The starting design is an antibody Fv that rests its heavy-chain loops against a helical face of a bacterial Smr domain-containing protein.

Target sequence: MDLHTFAPRDLPDVVRDYLEECVTHGFREVRLIHGRGTGTQRRIVRSVLTGNPLVESFADAPPERGGWGATVVRLREGPHTAHKDR

Starting design: VH: QVQLVQSGGGVVQPRRSLRLSCAASGFLFITRGMHWVRQAPGKGLEWVAVILHDGSNKYYADSVKGRFTVSRDNSKNTLYLQMNSLRAEDTSVYYCARNLHPTGLLPEEEGTLSTWGQGTLVTVSS VL: QPVLTQPPSASGSPGQRVTISCSGSSSNIGSMGVNWYQQLPGTAPKLLIYSNNKRPSGVPDRFSGSKSGTSASLAISGLQSEDEAVYYCAAGDSSNPYVAVFGGGTKLTVL

In silico complex, binder last:
Amino acid sequence: MDLHTFAPRDLPDVVRDYLEECVTHGFREVRLIHGRGTGTQRRIVRSVLTGNPLVESFADAPPERGGWGATVVRLREGPHTAHKDR
Amino acid sequence: QVQLVQSGGGVVQPRRSLRLSCAASGFLFITRGMHWVRQAPGKGLEWVAVILHDGSNKYYADSVKGRFTVSRDNSKNTLYLQMNSLRAEDTSVYYCARNLHPTGLLPEEEGTLSTWGQGTLVTVSS
Amino acid sequence: QPVLTQPPSASGSPGQRVTISCSGSSSNIGSMGVNWYQQLPGTAPKLLIYSNNKRPSGVPDRFSGSKSGTSASLAISGLQSEDEAVYYCAAGDSSNPYVAVFGGGTKLTVL
């Protein structure tokens, strides 16, 4: 998901909403594009991810997928998607 | 409780202008694309316009291009349709509608209109 | 002319099964998910089916959808008098996935 167009104050709500939708649709891995800039968006995004119960782990994207300008998020399997994925 | 509450319709003379409003609640407005769809009396649905979540990308039906402008105020959770140079054929019930998912989540489900406003009648007559 | 083609009318008796067809092209129905909207008399349209065959919460399972190639179908089983409405098919287009194109609508009469 490209986060460049969102104001920093909105990022926590946008990221939470997006991750909930992703889990509902059975996604296990997502990429959040926040850019390199001053690192402000990256810090906000990673702070939200640390506190989010849907998040198993996260890391900088590999260089070919955006490097530290993007964060790859691994999602915990949700109750509804676990039944559908089998 | 996703809701879209519309206002701003009425009777207006040709070549005049109206602005329609659509107030949103019960969802995160800034993540969703928003649409206008109209229906002339006794006719089918006609898609009019879409504005993406950030307000930067807008698309219009050829029938309204250059005359209508879709906009949004994300601080007020409100969608607008500015209708200029109105014609008799613009007489319709105008609906606002919300995309089902956040923009870009499921590309094949883009343009799925999950929640509709109640509609507002615009009558263009002399 | 509507981009998607539907029969202008359909009818059935209570308890019967009715199908409504929708024909498009490779750029819309052939490439994008098909949606169906129900419009009861005097009301706003309501999403009935999305992504070809998915039902939103609150839509009874007697409503079902399918797609084959560039054609789609809405089926209504156990027909009830309250199903009397206009039904629209819709899809996006692969050239611009953010727009919607509609069928002309099918007026369903319950006999």

Antibody residues carry H: or L: for the heavy or light chain, target residues have no prefix, and numbering runs sequentially along each chain. Every structure and outcome here is a prediction model's reading of the interface, with no lab measurement behind it.

In CDR-H1, H:L28, H:I30 and H:T31 gather around V14, while H:R32 forms salt bridges with D17 and E21. CDR-H2 meets T5 and F6, and CDR-H3 covers Y18, E21, H25 and F27. Each candidate is compared with the template, the best design so far.

What do H:D54V and H:L106K do together? Predicted affinity falls. In the template, H:D54 touches T5 and H:L106 lies against H25 and F27. The candidate cannot be placed reliably, but a charged lysine may be a poor substitute for leucine beside those rings.

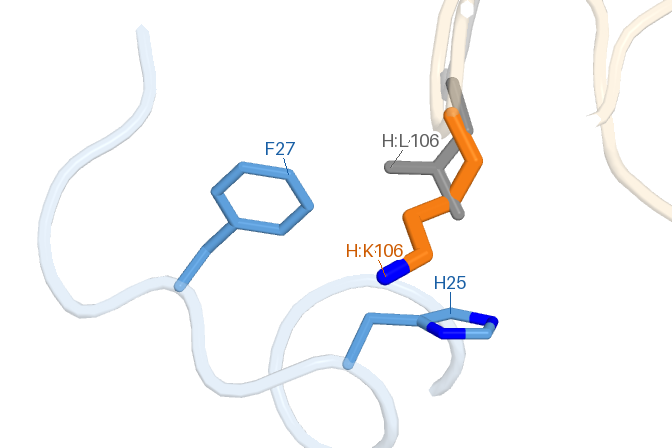
H:L106K beside H25 and F27, with the old side chain in gray, the new one in orange and target residues in blue. Dashes in these pictures mark polar contacts in a single prediction; only those that persist from model to model count as bonds in the text.

How about H:I30Y with H:H53M? This pair lowers predicted affinity. Both original residues contact F6, and the isoleucine also reaches D10 and V14. The new contacts are uncertain, though tyrosine could be too bulky for that space.

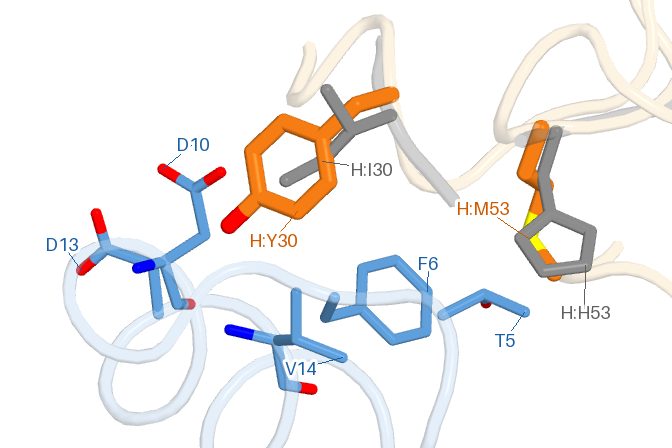
H:I30Y and H:H53M laid onto the template's pose, near F6, D10 and V14.

What happens with H:T31W and H:P102K? Predicted affinity drops, and no dependable pose emerges. H:T31 sits against V14 and hydrogen-bonds to D17, a job for which tryptophan's large ring seems ill suited. Lysine replaces a proline touching E21, but any attraction to that acid is not enough to rescue the pair.

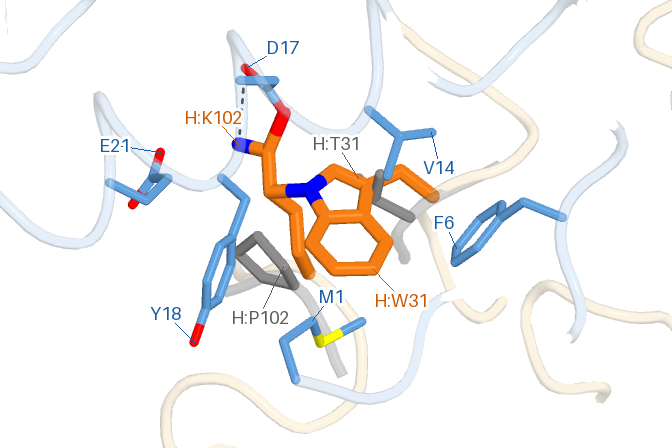
H:T31W and H:P102K, with target residues including V14, D17 and E21.

Does pairing H:R32L with H:L105M change things? Predicted affinity stays about level, so the template is kept. Leucine cannot reproduce the arginine's salt bridges to D17 and E21, while methionine preserves hydrophobic character at the position facing Y18 and F27. Without a reliable pose, it is unclear whether both mutations are harmless or one offsets the other.

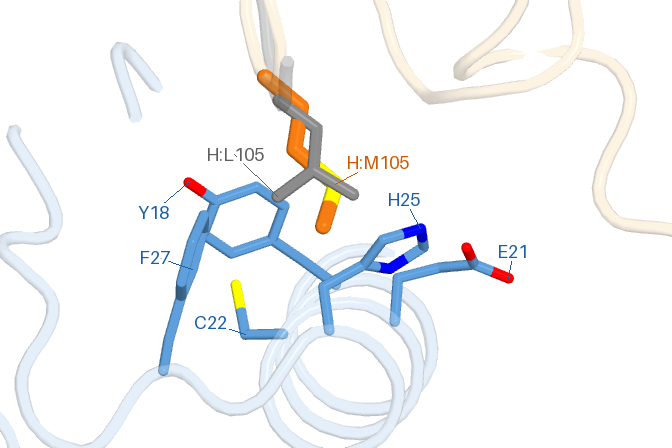
H:L105M among Y18, E21, C22, H25 and F27.

Where do H:L28W and H:T31L lead? They lead to a fall in predicted affinity. The original H:L28 lies along D13, V14 and D17. The new arrangement is unresolved, but tryptophan adds bulk there, and leucine at H:31 lacks threonine's hydrogen-bonding hydroxyl. Either could contribute.

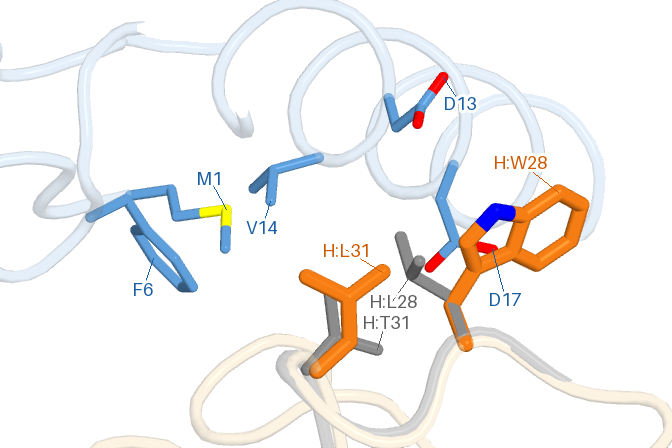
H:L28W and H:T31L overlaid on the template's pose, near D13, V14 and D17.

How do H:I30L and H:R32N fare? Predicted affinity goes down. Leucine shifts the branch point of the side chain nestled against F6 and V14, and asparagine removes the charge facing D17 and E21. The pose is uncertain, and charge loss alone is a doubtful explanation, since the candidate with H:R32L holds level.

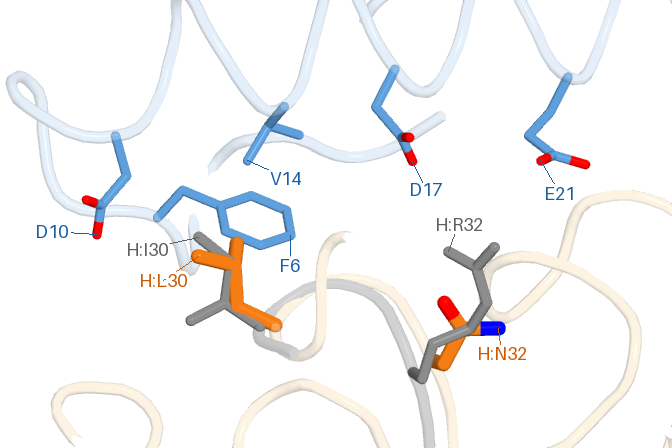
H:I30L and H:R32N with F6, D10, V14, D17 and E21.

What comes of combining H:L28W, H:D54R and H:L105Y? The result is lower predicted affinity, with no trustworthy placement. Side chains grow in every heavy-chain CDR, at positions facing V14, T5 and Y18 respectively. Crowding is plausible, but it cannot be pinned on one site.

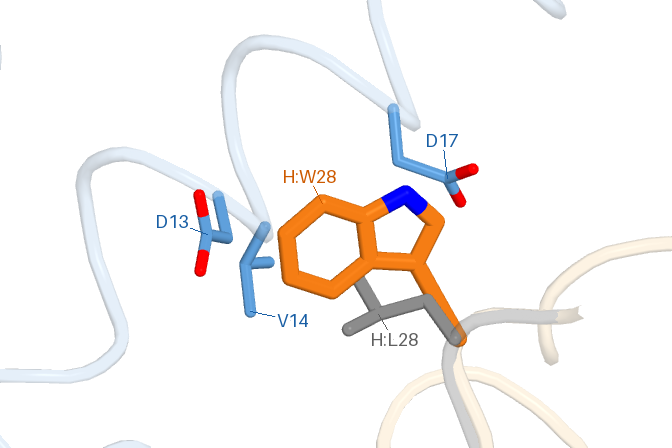
H:L28W superimposed on the template's pose, beside D13, V14 and D17.

And H:R32F with H:H101N and H:P102E? Predicted affinity falls. The original residues all contact E21, through a salt bridge, a hydrogen bond and packing respectively. The new geometry is unknown, but removing a positive charge while adding a negative one probably suits this acidic patch poorly.

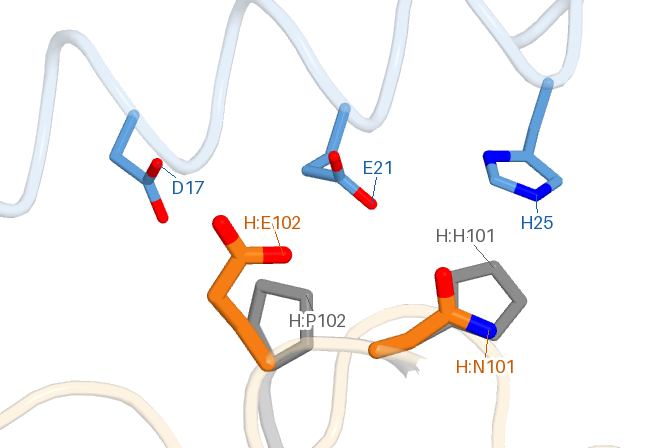
H:P102E and H:H101N laid onto the template's pose, with D17, E21 and H25.

What is the effect of H:P102V and H:L105V? Predicted affinity rises sharply, and this candidate becomes the template. H:V102 keeps the proline's contact with E21, adds Y18, and hydrogen-bonds to E21 through its backbone, plausibly using the amide hydrogen that proline lacks. H:V105 retains Y18, E21 and F27 and picks up H25.

Elsewhere, H:R32 loses its bridge to D17, H:H101 stops packing against H25, and H:L106 leaves F27. Compact, branched side chains may seat the loop well enough to outweigh those losses, though neither valine can take sole credit.

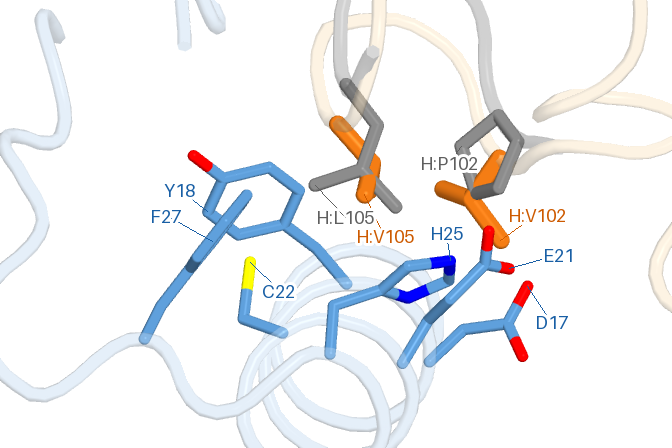
H:L105V and H:P102V, with target residues including Y18, E21, H25 and F27.

How does this template respond to H:R32L and H:G104R? Predicted affinity falls steeply, and the pose becomes uncertain. Leucine gives up the salt bridge to E21, while a long arginine replaces a glycine that only grazes Y18. The earlier neutral result involving H:R32L casts suspicion on H:G104R, although that came on a different template.

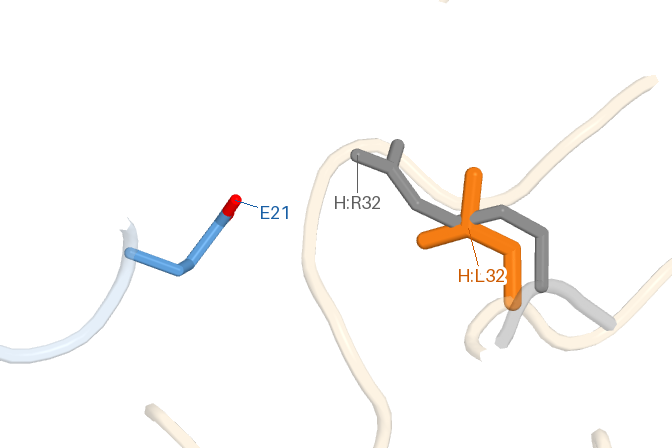
H:R32L next to E21.

What about H:T103L with H:V105L? Predicted affinity declines. The threonine brushes M1, F6 and Y18, whereas its replacement finds no lasting contact. Leucine at H:105 loses H25. H:R32 regains its bridge to D17, but that apparently fails to make up for a looser CDR-H3 fit.

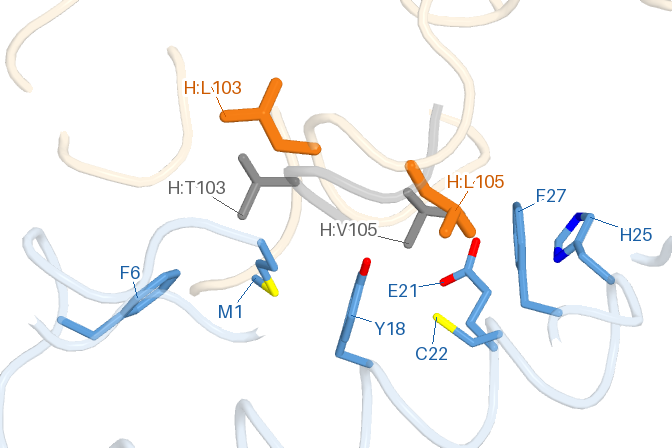
H:V105L and H:T103L, with target residues including F6, Y18, H25 and F27.

Do H:R98K, H:T103V and L:G33S make a difference? Predicted affinity rises, and all three carry forward. H:V103 skims M1, F6 and Y18 much as threonine did, and neither H:98 in CDR-H3 nor L:33 in CDR-L1 holds a steady target contact before or after. The bridge from H:R32 to D17 returns, but it also does so in the previous candidate, so the contacts leave this gain unexplained.

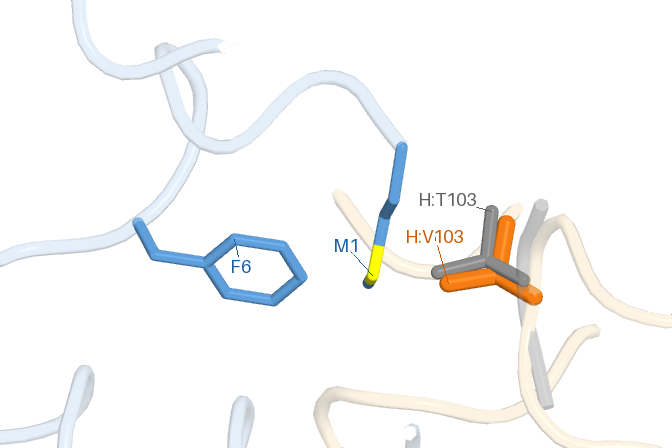
H:T103V near M1 and F6.

What follows from H:V105L, H:G111A and L:S33G? A fall in predicted affinity follows. Leucine at H:105 again gives up H25, and H:V102 loses a contact with D17, although H:R32 gains a bridge to E21. The other mutated positions make no consistent target contact. The pattern suggests valine fits H:105 better, without isolating it.

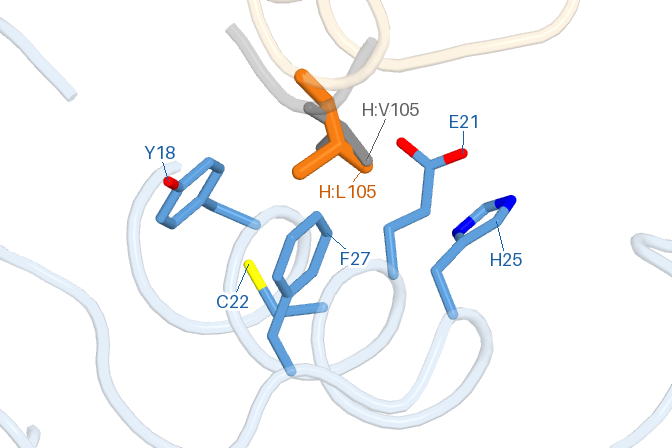
H:V105L among Y18, E21, C22, H25 and F27.

How do H:H53Q, H:H101D and H:V105R play out? Predicted affinity falls a long way. In the template, H:H53 hydrogen-bonds to T5 and leans on F6, H:H101 hydrogen-bonds to E21, and H:V105 sits among aromatic rings. No reliable pose is available, but aspartate may repel E21, and arginine may be too long and polar for the valine's niche.

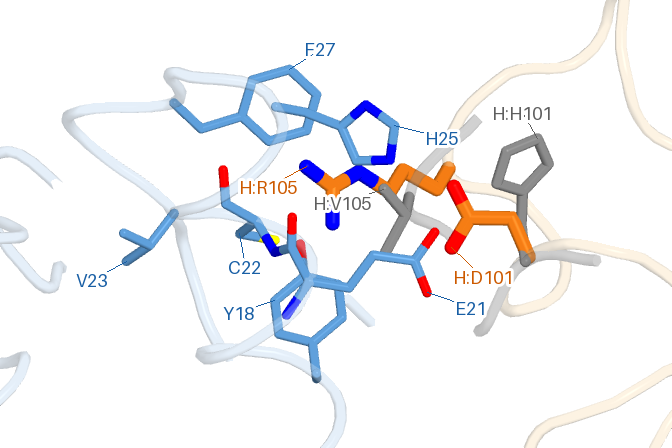
H:V105R and H:H101D overlaid on the template's pose, near Y18, E21, H25 and F27.

What do H:E108K and H:G111A bring? Predicted affinity rises, making this the new template. Neither CDR-H3 position steadily touches the target before or after. Elsewhere, H:V105 gains C22 and L:S57 gains K84, while H:V102 loses its D17 contact and its backbone hydrogen bond to E21. The effect looks indirect, perhaps through loop shape or a more positive charge near an acidic helix.

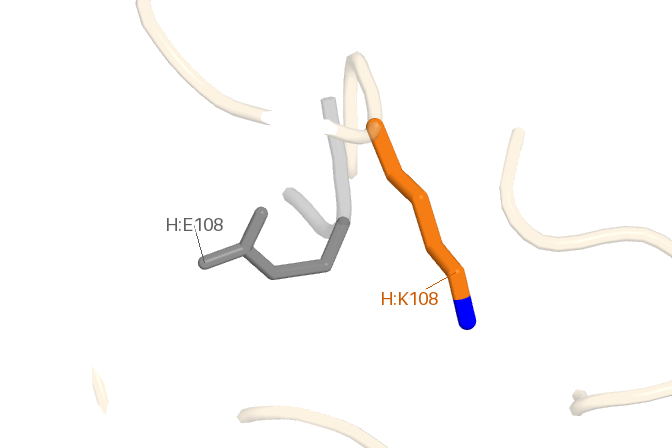
H:E108K, with no target residue close enough to be drawn.

Where do H:R32K, H:G55E and H:S114G leave things? Predicted affinity is essentially unchanged, and the template stays. Lysine keeps the D17 bridge, shedding both a hydrogen bond to the R86 backbone and a close approach to that residue's positive charge. Glycine gives up serine's hydrogen bond to D85, and H:55 still has no stable contact. Meanwhile H:L100 gains D85, and H:V102 recovers D17 and its backbone bond to E21, so gains and losses may cancel.

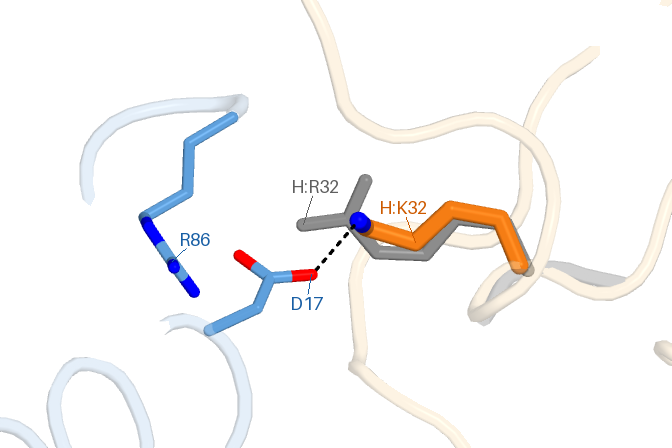
H:R32K with D17 and R86.

The best design carries H:R98K, H:P102V, H:T103V, H:L105V, H:E108K, H:G111A and L:G33S. Its predicted affinity is far above the starting design's, and its interface is modelled with moderate confidence.

Final design: VH: QVQLVQSGGGVVQPRRSLRLSCAASGFLFITRGMHWVRQAPGKGLEWVAVILHDGSNKYYADSVKGRFTVSRDNSKNTLYLQMNSLRAEDTSVYYCAKNLHVVGVLPKEEATLSTWGQGTLVTVSS VL: QPVLTQPPSASGSPGQRVTISCSGSSSNIGSMSVNWYQQLPGTAPKLLIYSNNKRPSGVPDRFSGSKSGTSASLAISGLQSEDEAVYYCAAGDSSNPYVAVFGGGTKLTVL

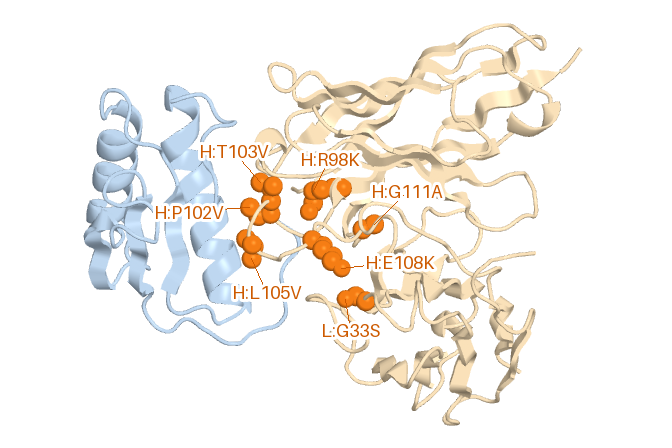
The final complex, with the target in pale blue, the binder in pale orange and mutated side chains as orange spheres.

For this target, the predictions favor compact, branched hydrophobic residues in CDR-H3: valine at H:102 against Y18 and E21, together with valine at H:105 reaching C22, H25 and F27. They favor keeping H:L28, H:I30 and H:T31 around V14, with threonine hydrogen-bonding to D17, and H:H53 beside F6. Arginine or lysine at H:32 can pair with D17. The target's tail, H83 to R86, is met by residues including H:K98, H:T115, L:Y50 and L:S57, whose separate contributions are unknown.

Because the mutations come in groups, the cautions are inferences. The predictions lean against large aromatic replacements in CDR-H1, acidic residues facing E21, and long charged side chains at H:104 to H:106, where the loop meets the target's aromatic patch.